Target, a bacterial CBS domain-containing protein: MKTVRDVLNATGNEIISIAPHATVFEALRLLARKNVGAVLVMEGDRLVGIMSERDYARKVIMRGKSSKDTPVREIMTSQVLVVTPGSSLEDCMALMADKNIRHLPVVKEGEVSGVISIRDVVKALVAEKRRG

Starting antibody Fv, numbered sequentially along its heavy chain (HC) and light chain (LC): VH: QVQLVQSGAEVKKPGASVKVSCKGSGYTFTEHFMHWVRQAPGQRLEWIGEIFPDSGGTKYNQKFKGRVTLTVDISASTAYMELSSLRSEDTAVYYCARGKGTAPSSYFDIWGQGTLVTVSS VL: DVVMTQSPLSLPVTPGEPASISCRSSQSLLYSKNANLLNWYLQKPGQSPQLLIYGASNRASGVPDRFSGSGSGTDFTLKISRVEAEDVGVYYCMQSLQFPLTFGQGTKVEIK

This is the structural model for those sequences.
């Protein structure tokens, strides 16, 4: 049975993060540069939120705001649910579906160790079923 | 060599304000939350609030809403706690403490030496 | 607010013997699997508090291995395997899951 650790080993575990006072524009450039759909919002070692392309579309574009003038903290999701490296992919899928979220930060021993996406989880679950 | 050094003891009258300082050294001041905690004589520790020096963002214990203000001077690596409208119940030792931990809040790995604030008529 | 309740509130000990302190929270402190946001501090006489244990079971830097933490959810324990004279003081648990951060009443450990 595959775990979050197995997915992170296959896809990488680079921590892609931004400060809450940074602009949404800076966050979007980071998303584009790193080819990811979400960035973690951090203050020092504290995970304070997560911001996605979905947040930008809904809270900036649809509201007529400028990404260059809007800080990330204004639109980020601050109620961040997390998983651990030992969490099962099935539990992650259930959590993502139940809470309607597409990304989960991974926390090990009080430190952020990665981020997984629903796409990564689905790919791993599909690959596992086809082998077995 | 990480240290938090606080300002000296204060004696105040009811209704006055007090501002306690906490100078951090031996670490990158802007990378850690600074917390304030107090301990009245014979009482448990009580969390007052936190500030992140880089952003100035704060969170306060609702018990102190409207009376406490946390600030920082980044260039001096110093945090401040100001408590206004002092009452005799505010007599306590006030501590600053450095926060650690990724979420949702902090544990405190380094504490200042404490500042006794005495409020008496 | 999360209420933290310690027992016992006073713990006289004989040097060389074990000691055990209980901390119970009014809500689960489980943040994620195996991540319980419960911390322990020691305040020695006349001193500021010092960190002993974070995340229920992780010893802070420089803390002797005679100190250990365990527990999950709402029930937590701090153990001292062999009490030494320098271990006297008041022990506090603190939850760091929800604001405001809250402490237990303290457990005073003293030599018989």
């Amino acid at each position: 049975m595959k775990t979050v650790r197995d997915v992170l080993n296959a896809t990488g575990n680079e921590i892609i993060s931004i400060a809450p006072h940074a602009t949404v524009f800076e966050a979007l450039r980071l998303l584009a540069r790193k080819n990811v759909g979400a960035v973690l919002v951090m203050e020092g070692d504290r995970l304070v939120g997560i911001m996605s392309e979905r947040d930008y579309a809904r809270k900036v574009i649809m509201r007529g705001k400028s990404s260059k003038d809007t800080p990330v903290r204004e639109i980020m999701t601050s109620q961040v649910l997390v998983v651990t490296p030992g969490s099962s992919l099935e539990d992650c899928m259930a959590l993502m579906a139940d809470k309607n979220i597409r990304h989960l930060p991974v926390v090990k021993e009080g430190e952020v160790s990665g981020v997984i996406s629903i796409r990564d989880v689905v790919k791993a679950l599909v690959a596992e079923k086809r082998r077995g | 060599q990480v240290q938090l050094v606080q300002s000296g003891a204060e004696v105040k009258k009811p209704g006055a304000s007090v501002k306690v300082s906490c100078k951090g050294s031996g670490y990158t001041f802007t990378e850690h939350f600074m917390h304030w905690v107090r301990q009245a004589p014979g009482q448990r520790l009580e969390w007052i609030g936190e500030i992140f020096p880089d952003s100035g963002g704060t969170k306060y214990n609702q018990k102190f809403k409207g009376r406490v203000t946390l600030t920082v001077d980044i260039s001096a690596s110093t945090a401040y706690m100001e408590l206004s409208s002092l009452r005799s119940e505010d007599t306590a030792v006030y501590y600053c403490a450095r926060g650690k931990g990724t979420a949702p809040s902090s544990y405190f790995d380094i504490w200042g030496q404490g500042t006794l604030v005495t409020v008496s008529s | 607010d999360v209420v933290m309740t310690q027992s016992p509130l006073s713990l006289p000990v004989t040097p060389g013997e074990p000691a055990s302190i209980s901390c119970r929270s009014s809500q689960s402190l489980l943040y994620s699997k195996n991540a319980n946001l419960l911390n322990w501090y020691l305040q020695k006489p006349g001193q500021s508090p010092q960190l002993l244990i974070y995340g229920a079971s992780n010893r802070a830097s420089g803390v002797p291995d005679r100190f250990s933490g365990s527990g999950s959810g709402t029930d937590f324990t701090l153990k001292i395997s062999r009490v030494e004279a320098e271990d006297v003081g008041v022990y506090y648990c603190m939850q760091s899951l929800q604001f405001p951060l809250t402490f237990g009443q303290g457990t005073k450990v003293e030599i018989k």

All structures and effects on binding were computational predictions, not measurements.

## Mutant 1: HC E31L

Leucine replaced HC E31 in CDR-H1, which only grazed target G44 and D45. Carrying E31L, the modelled complex appeared far less stable than that of the parent sequence, here the starting Fv. The mutant could not be placed reliably on the target. Such faint original contacts did not explain so large a loss.

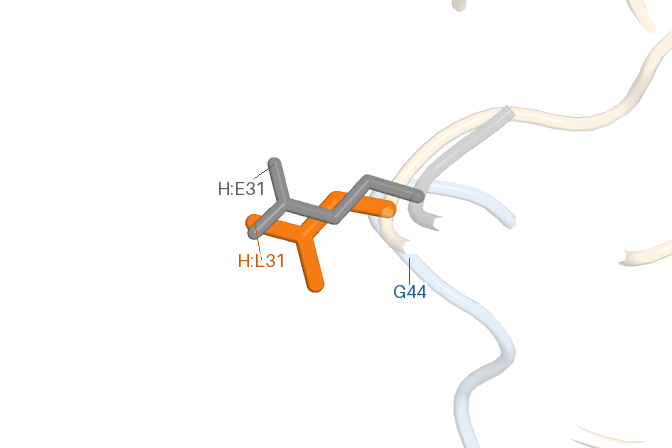
HC E31L beside target G44, with the old side chain in gray, the new one in orange and the target in blue. The close-ups each come from a single predicted structure, whose polar contacts are dashed; some don't hold up in repeat predictions, and the text doesn't count them.

## Mutant 2: HC G101H

HC G101 in CDR-H3, whose backbone hydrogen-bonded to target D45, became histidine. The predicted consequence was greatly weakened binding relative to the parent sequence. No dependable binding mode emerged. Glycine may have allowed a close approach or a backbone conformation that histidine could not match.

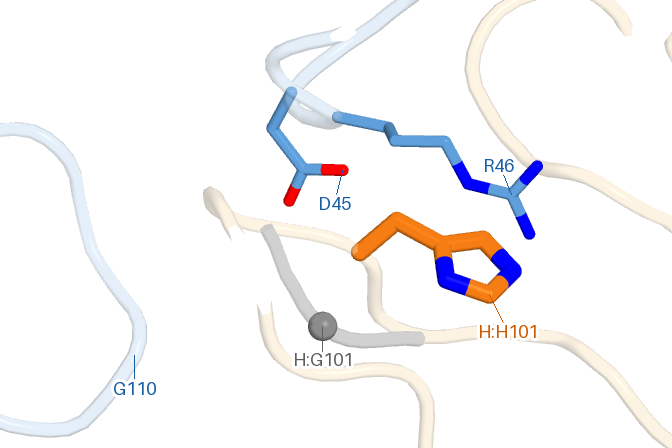
HC G101H with target D45, R46 and G110.

## Mutant 3: HC G101R

The same glycine, with its backbone bond to target D45, was changed to arginine. Predicted binding strength for G101R seemed far lower than for the parent sequence, and the placement was uncertain. Arginine could in principle have paired with nearby target acids, so its failure alongside histidine suggested a need for small size or flexibility.

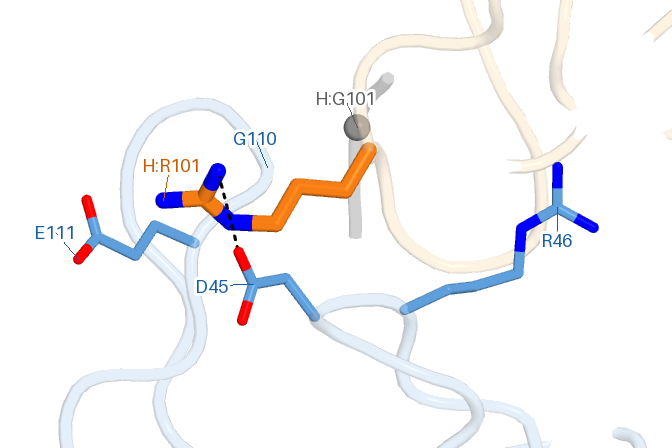
HC G101R with target D45, R46, G110 and E111.

## Mutant 4: HC F52H

Histidine replaced HC F52 in CDR-H2, which rested against target E43 and G44. When binding to the target was assessed, the mutant was predicted to bind much less strongly than the parent sequence. Its contacts could not be assigned with confidence. The smaller, more polar ring probably covered this surface less well than phenylalanine.

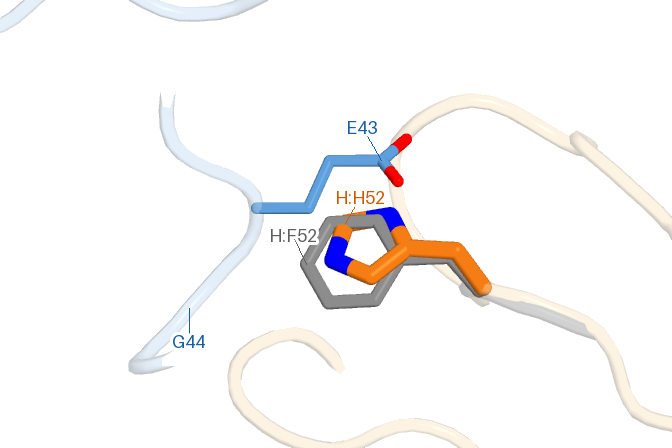
HC F52H overlaid on the parent sequence's pose, with target E43 and G44.

## Mutant 5: HC T102F

HC T102 in CDR-H3 became phenylalanine. The threonine had hydrogen-bonded to the backbone of target D45, formed backbone-to-backbone bonds with target L47 and G110, and lain against target V107, G110, E111 and V112. T102F appeared to impair predicted binding severely compared with the parent sequence. No trustworthy pose resulted, likely because the ring was too large for such an enclosed site.

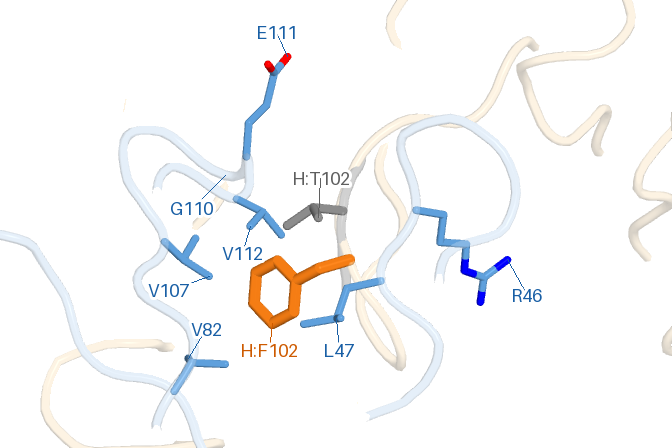
HC T102F among target R46, L47, V82, V107, G110, E111 and V112.

## Mutant 6: HC T102A

Alanine took the place of HC T102, removing the hydroxyl that bonded to target D45 and trimming a side chain surrounded by target V107 and G110 to V112. With T102A, the computed complex appeared far more stable than that of the parent sequence, and the edit was carried forward.

Alanine kept the backbone bonds to target L47 and G110 and still contacted target V107 and E111. The hydroxyl was apparently dispensable, and a smaller side chain may have let the loop settle more comfortably.

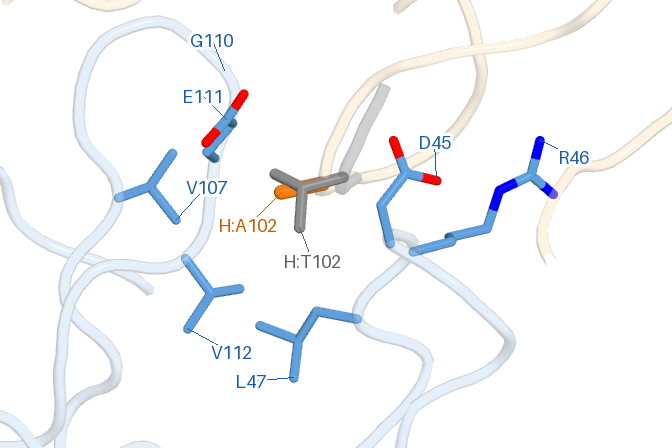
HC T102A among target D45, R46, L47, V107, G110, E111 and V112.

## Mutant 7: LC Y31L

Leucine replaced LC Y31 in CDR-L1, which in the parent sequence hydrogen-bonded to the backbone of target V80 and leaned on target V82. The expected consequence was much weaker binding. The bound arrangement was uncertain. Leucine, though hydrophobic, lacked tyrosine's flat ring and hydroxyl, either of which may have mattered.

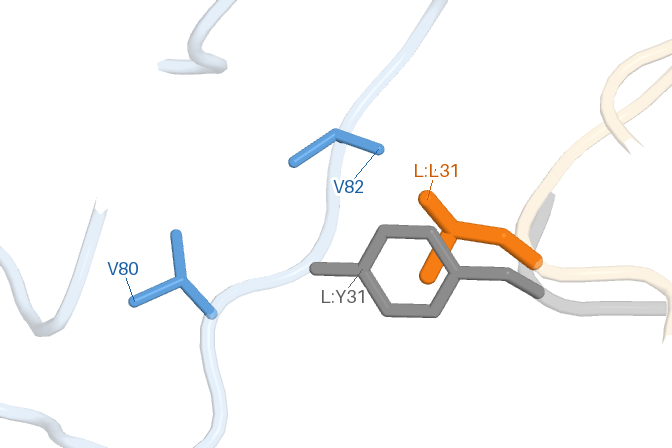
LC Y31L with target V80 and V82.

## Mutant 8: HC S105Q

HC S105 in CDR-H3, in marginal contact with target R46, became glutamine. Computed binding strength for S105Q seemed far below that of the parent sequence. The glutamine only brushed target G110. This exchange of faint contacts did not account for the drop, although a longer side chain might have disturbed the loop.

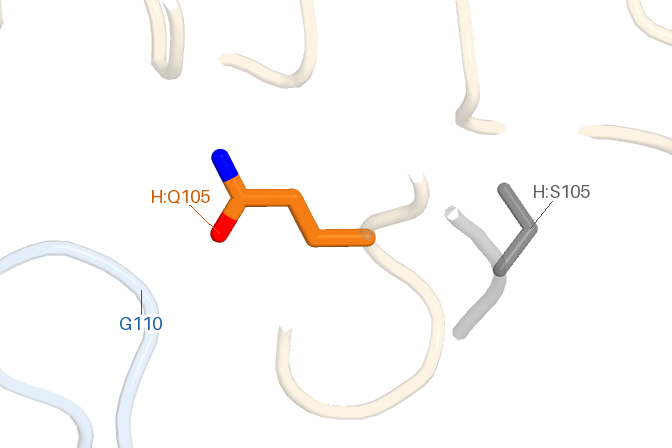
HC S105Q near target G110, with the old binder overlaid on the new pose.

## Mutant 9: HC A102Y

Tyrosine replaced HC A102, which made backbone bonds with target L47 and G110 and touched target V107 and E111. Assessed against the target, this mutant was predicted to bind far less strongly than the parent sequence. It had no reliable placement. As with phenylalanine, an aromatic ring probably crowded out the backbone pairing.

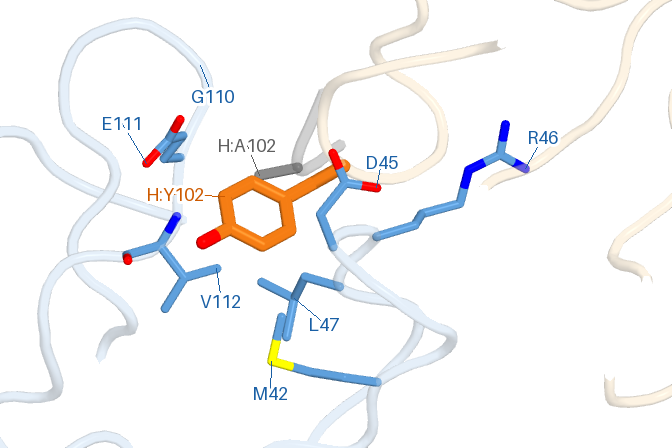
HC A102Y overlaid on the parent sequence's pose, with target M42, D45 to L47 and G110 to V112.

## Mutant 10: HC A103I

HC A103 in CDR-H3, which scarcely reached target L47, became isoleucine. A103I appeared to improve predicted binding over the parent sequence and was retained alongside HC T102A.

The isoleucine nestled against target L47, V82 and V107, while HC A102 lost its contact with target V107. The gain likely came from covering a hydrophobic patch that alanine had been too short to fill.

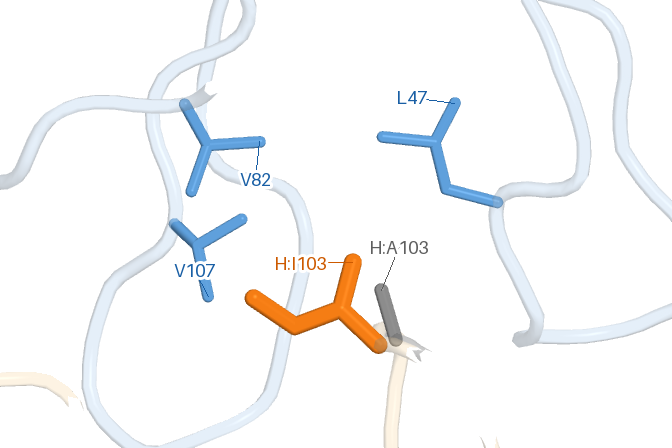
HC A103I with target L47, V82 and V107.

## Mutant 11: HC A102Y

Tyrosine was again placed at HC 102, this time next to HC I103. Here the alanine had backbone bonds to target L47 and G110 and packed only against target E111. Carrying A102Y, the modelled complex appeared much less stable than that of the parent sequence. Its geometry was again uncertain, suggesting that the neighbouring edit had opened no room for a ring.

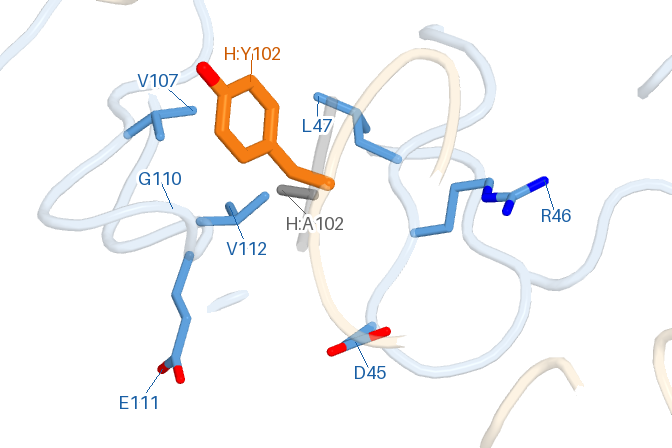
HC A102Y with target D45 to L47, V107 and G110 to V112.

## Mutant 12: LC Y31G

Glycine replaced LC Y31, deleting the side chain that bonded to the target V80 backbone and covered target V82. The predicted consequence was a steep loss of binding relative to the parent sequence. No convincing pose was found. Losing both contacts was the likely cause, perhaps compounded by a more flexible loop.

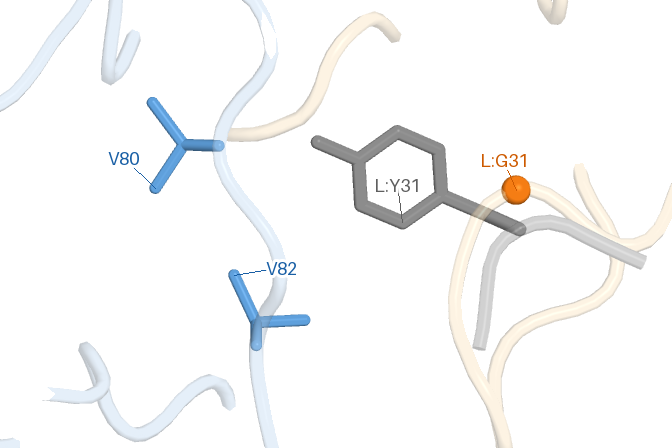
LC Y31G with target V80 and V82.

## Mutant 13: LC Y31E

LC Y31, the partner of target V80 and V82, became glutamate. Modelled binding strength for Y31E seemed much lower than for the parent sequence. Glutamate only skimmed target V80, and a new contact between LC N34 and target T84 did not compensate. Together with leucine and glycine, this suggested that the site depended on tyrosine's combination of reach, ring and hydrogen-bond donor.

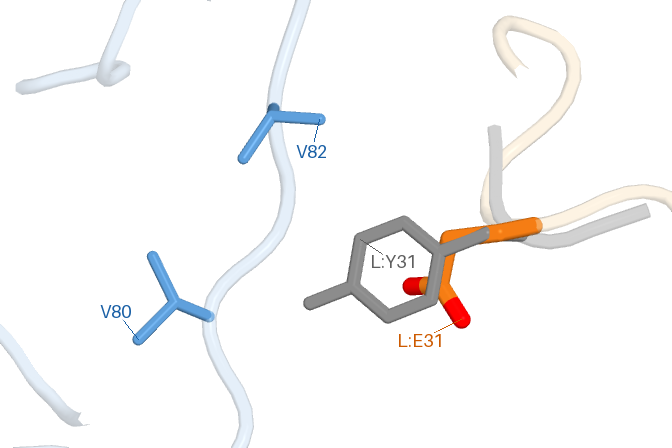
LC Y31E with target V80 and V82.

## Mutant 14: LC F99M

Methionine replaced LC F99 in CDR-L3, which lightly touched target R46. On assessment, the mutant was predicted to bind the target about as strongly as the parent sequence, and the edit was not kept. Methionine made a similarly slight contact with target R46, consistent with a peripheral position that accepted either hydrophobic residue.

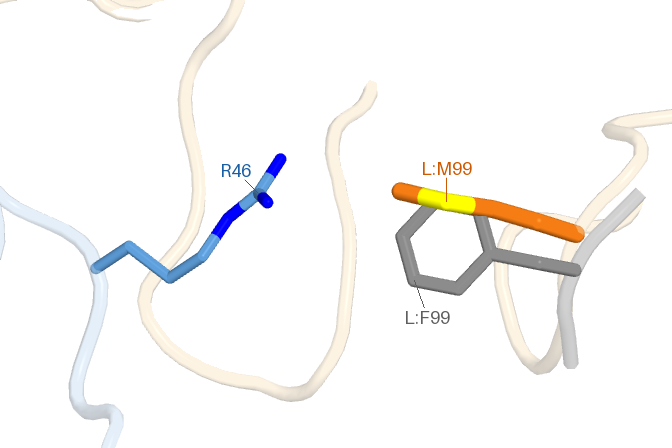
LC F99M beside target R46.

## Mutant 15: LC A35I

LC A35 in CDR-L1, which had no consistent contact with the target, became isoleucine. A35I appeared to improve computed binding over the parent sequence and was kept.

The isoleucine lay against target T84 and V107, and framework residue LC Y54 gained a hydrogen bond to the backbone of target E109. The larger side chain probably filled a gap beside the hydrophobic patch and may have helped seat the LC.

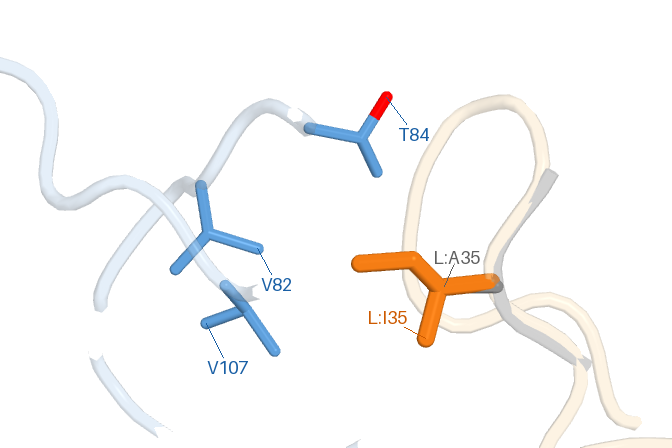
LC A35I with target V82, T84 and V107.

## Resulting design

The best design combined HC T102A, HC A103I and LC A35I, and was predicted to bind far better than the starting Fv, with a confidently modelled interface.

Its sequence was: VH: QVQLVQSGAEVKKPGASVKVSCKGSGYTFTEHFMHWVRQAPGQRLEWIGEIFPDSGGTKYNQKFKGRVTLTVDISASTAYMELSSLRSEDTAVYYCARGKGAIPSSYFDIWGQGTLVTVSS VL: DVVMTQSPLSLPVTPGEPASISCRSSQSLLYSKNINLLNWYLQKPGQSPQLLIYGASNRASGVPDRFSGSGSGTDFTLKISRVEAEDVGVYYCMQSLQFPLTFGQGTKVEIK

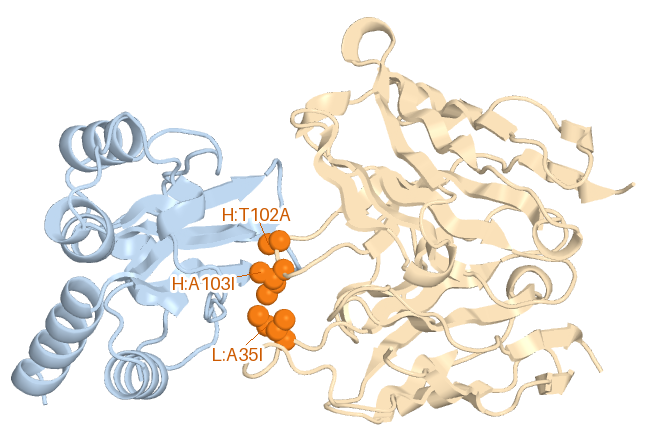
The whole final complex, with the target in pale blue, the binder in pale orange and the side chains of HC A102, HC I103 and LC I35 as orange spheres.

## What the predictions favored

The favored binder paired its CDR-H3 backbone with the target: HC G101 bonded to target D45, and HC A102 to target L47 and G110. Small residues suited both positions, with alanine far ahead of threonine at HC 102. Close by, more hydrophobic bulk helped, with isoleucine at HC 103 and LC 35 covering target L47, T84 and V107. Phenylalanine was preferred at HC 52, against target E43 and G44, and tyrosine at LC 31, against target V80 and V82.

Other contacts in the final model were never tested by an edit. Target R46 was held by a salt bridge from HC E50, a hydrogen bond from HC S106 and packing from HC F33. Salt bridges also joined HC K100 to target E111 and LC K33 to target D91. LC S32 bonded to the target V82 backbone, while LC Y54 and N58 met target E109.

The predictions argued against bulky residues at HC 101 and 102 and against replacing HC F52 or LC Y31. They also disfavored HC E31L and S105Q, so sparse contact with the target did not mean a position was safe to change.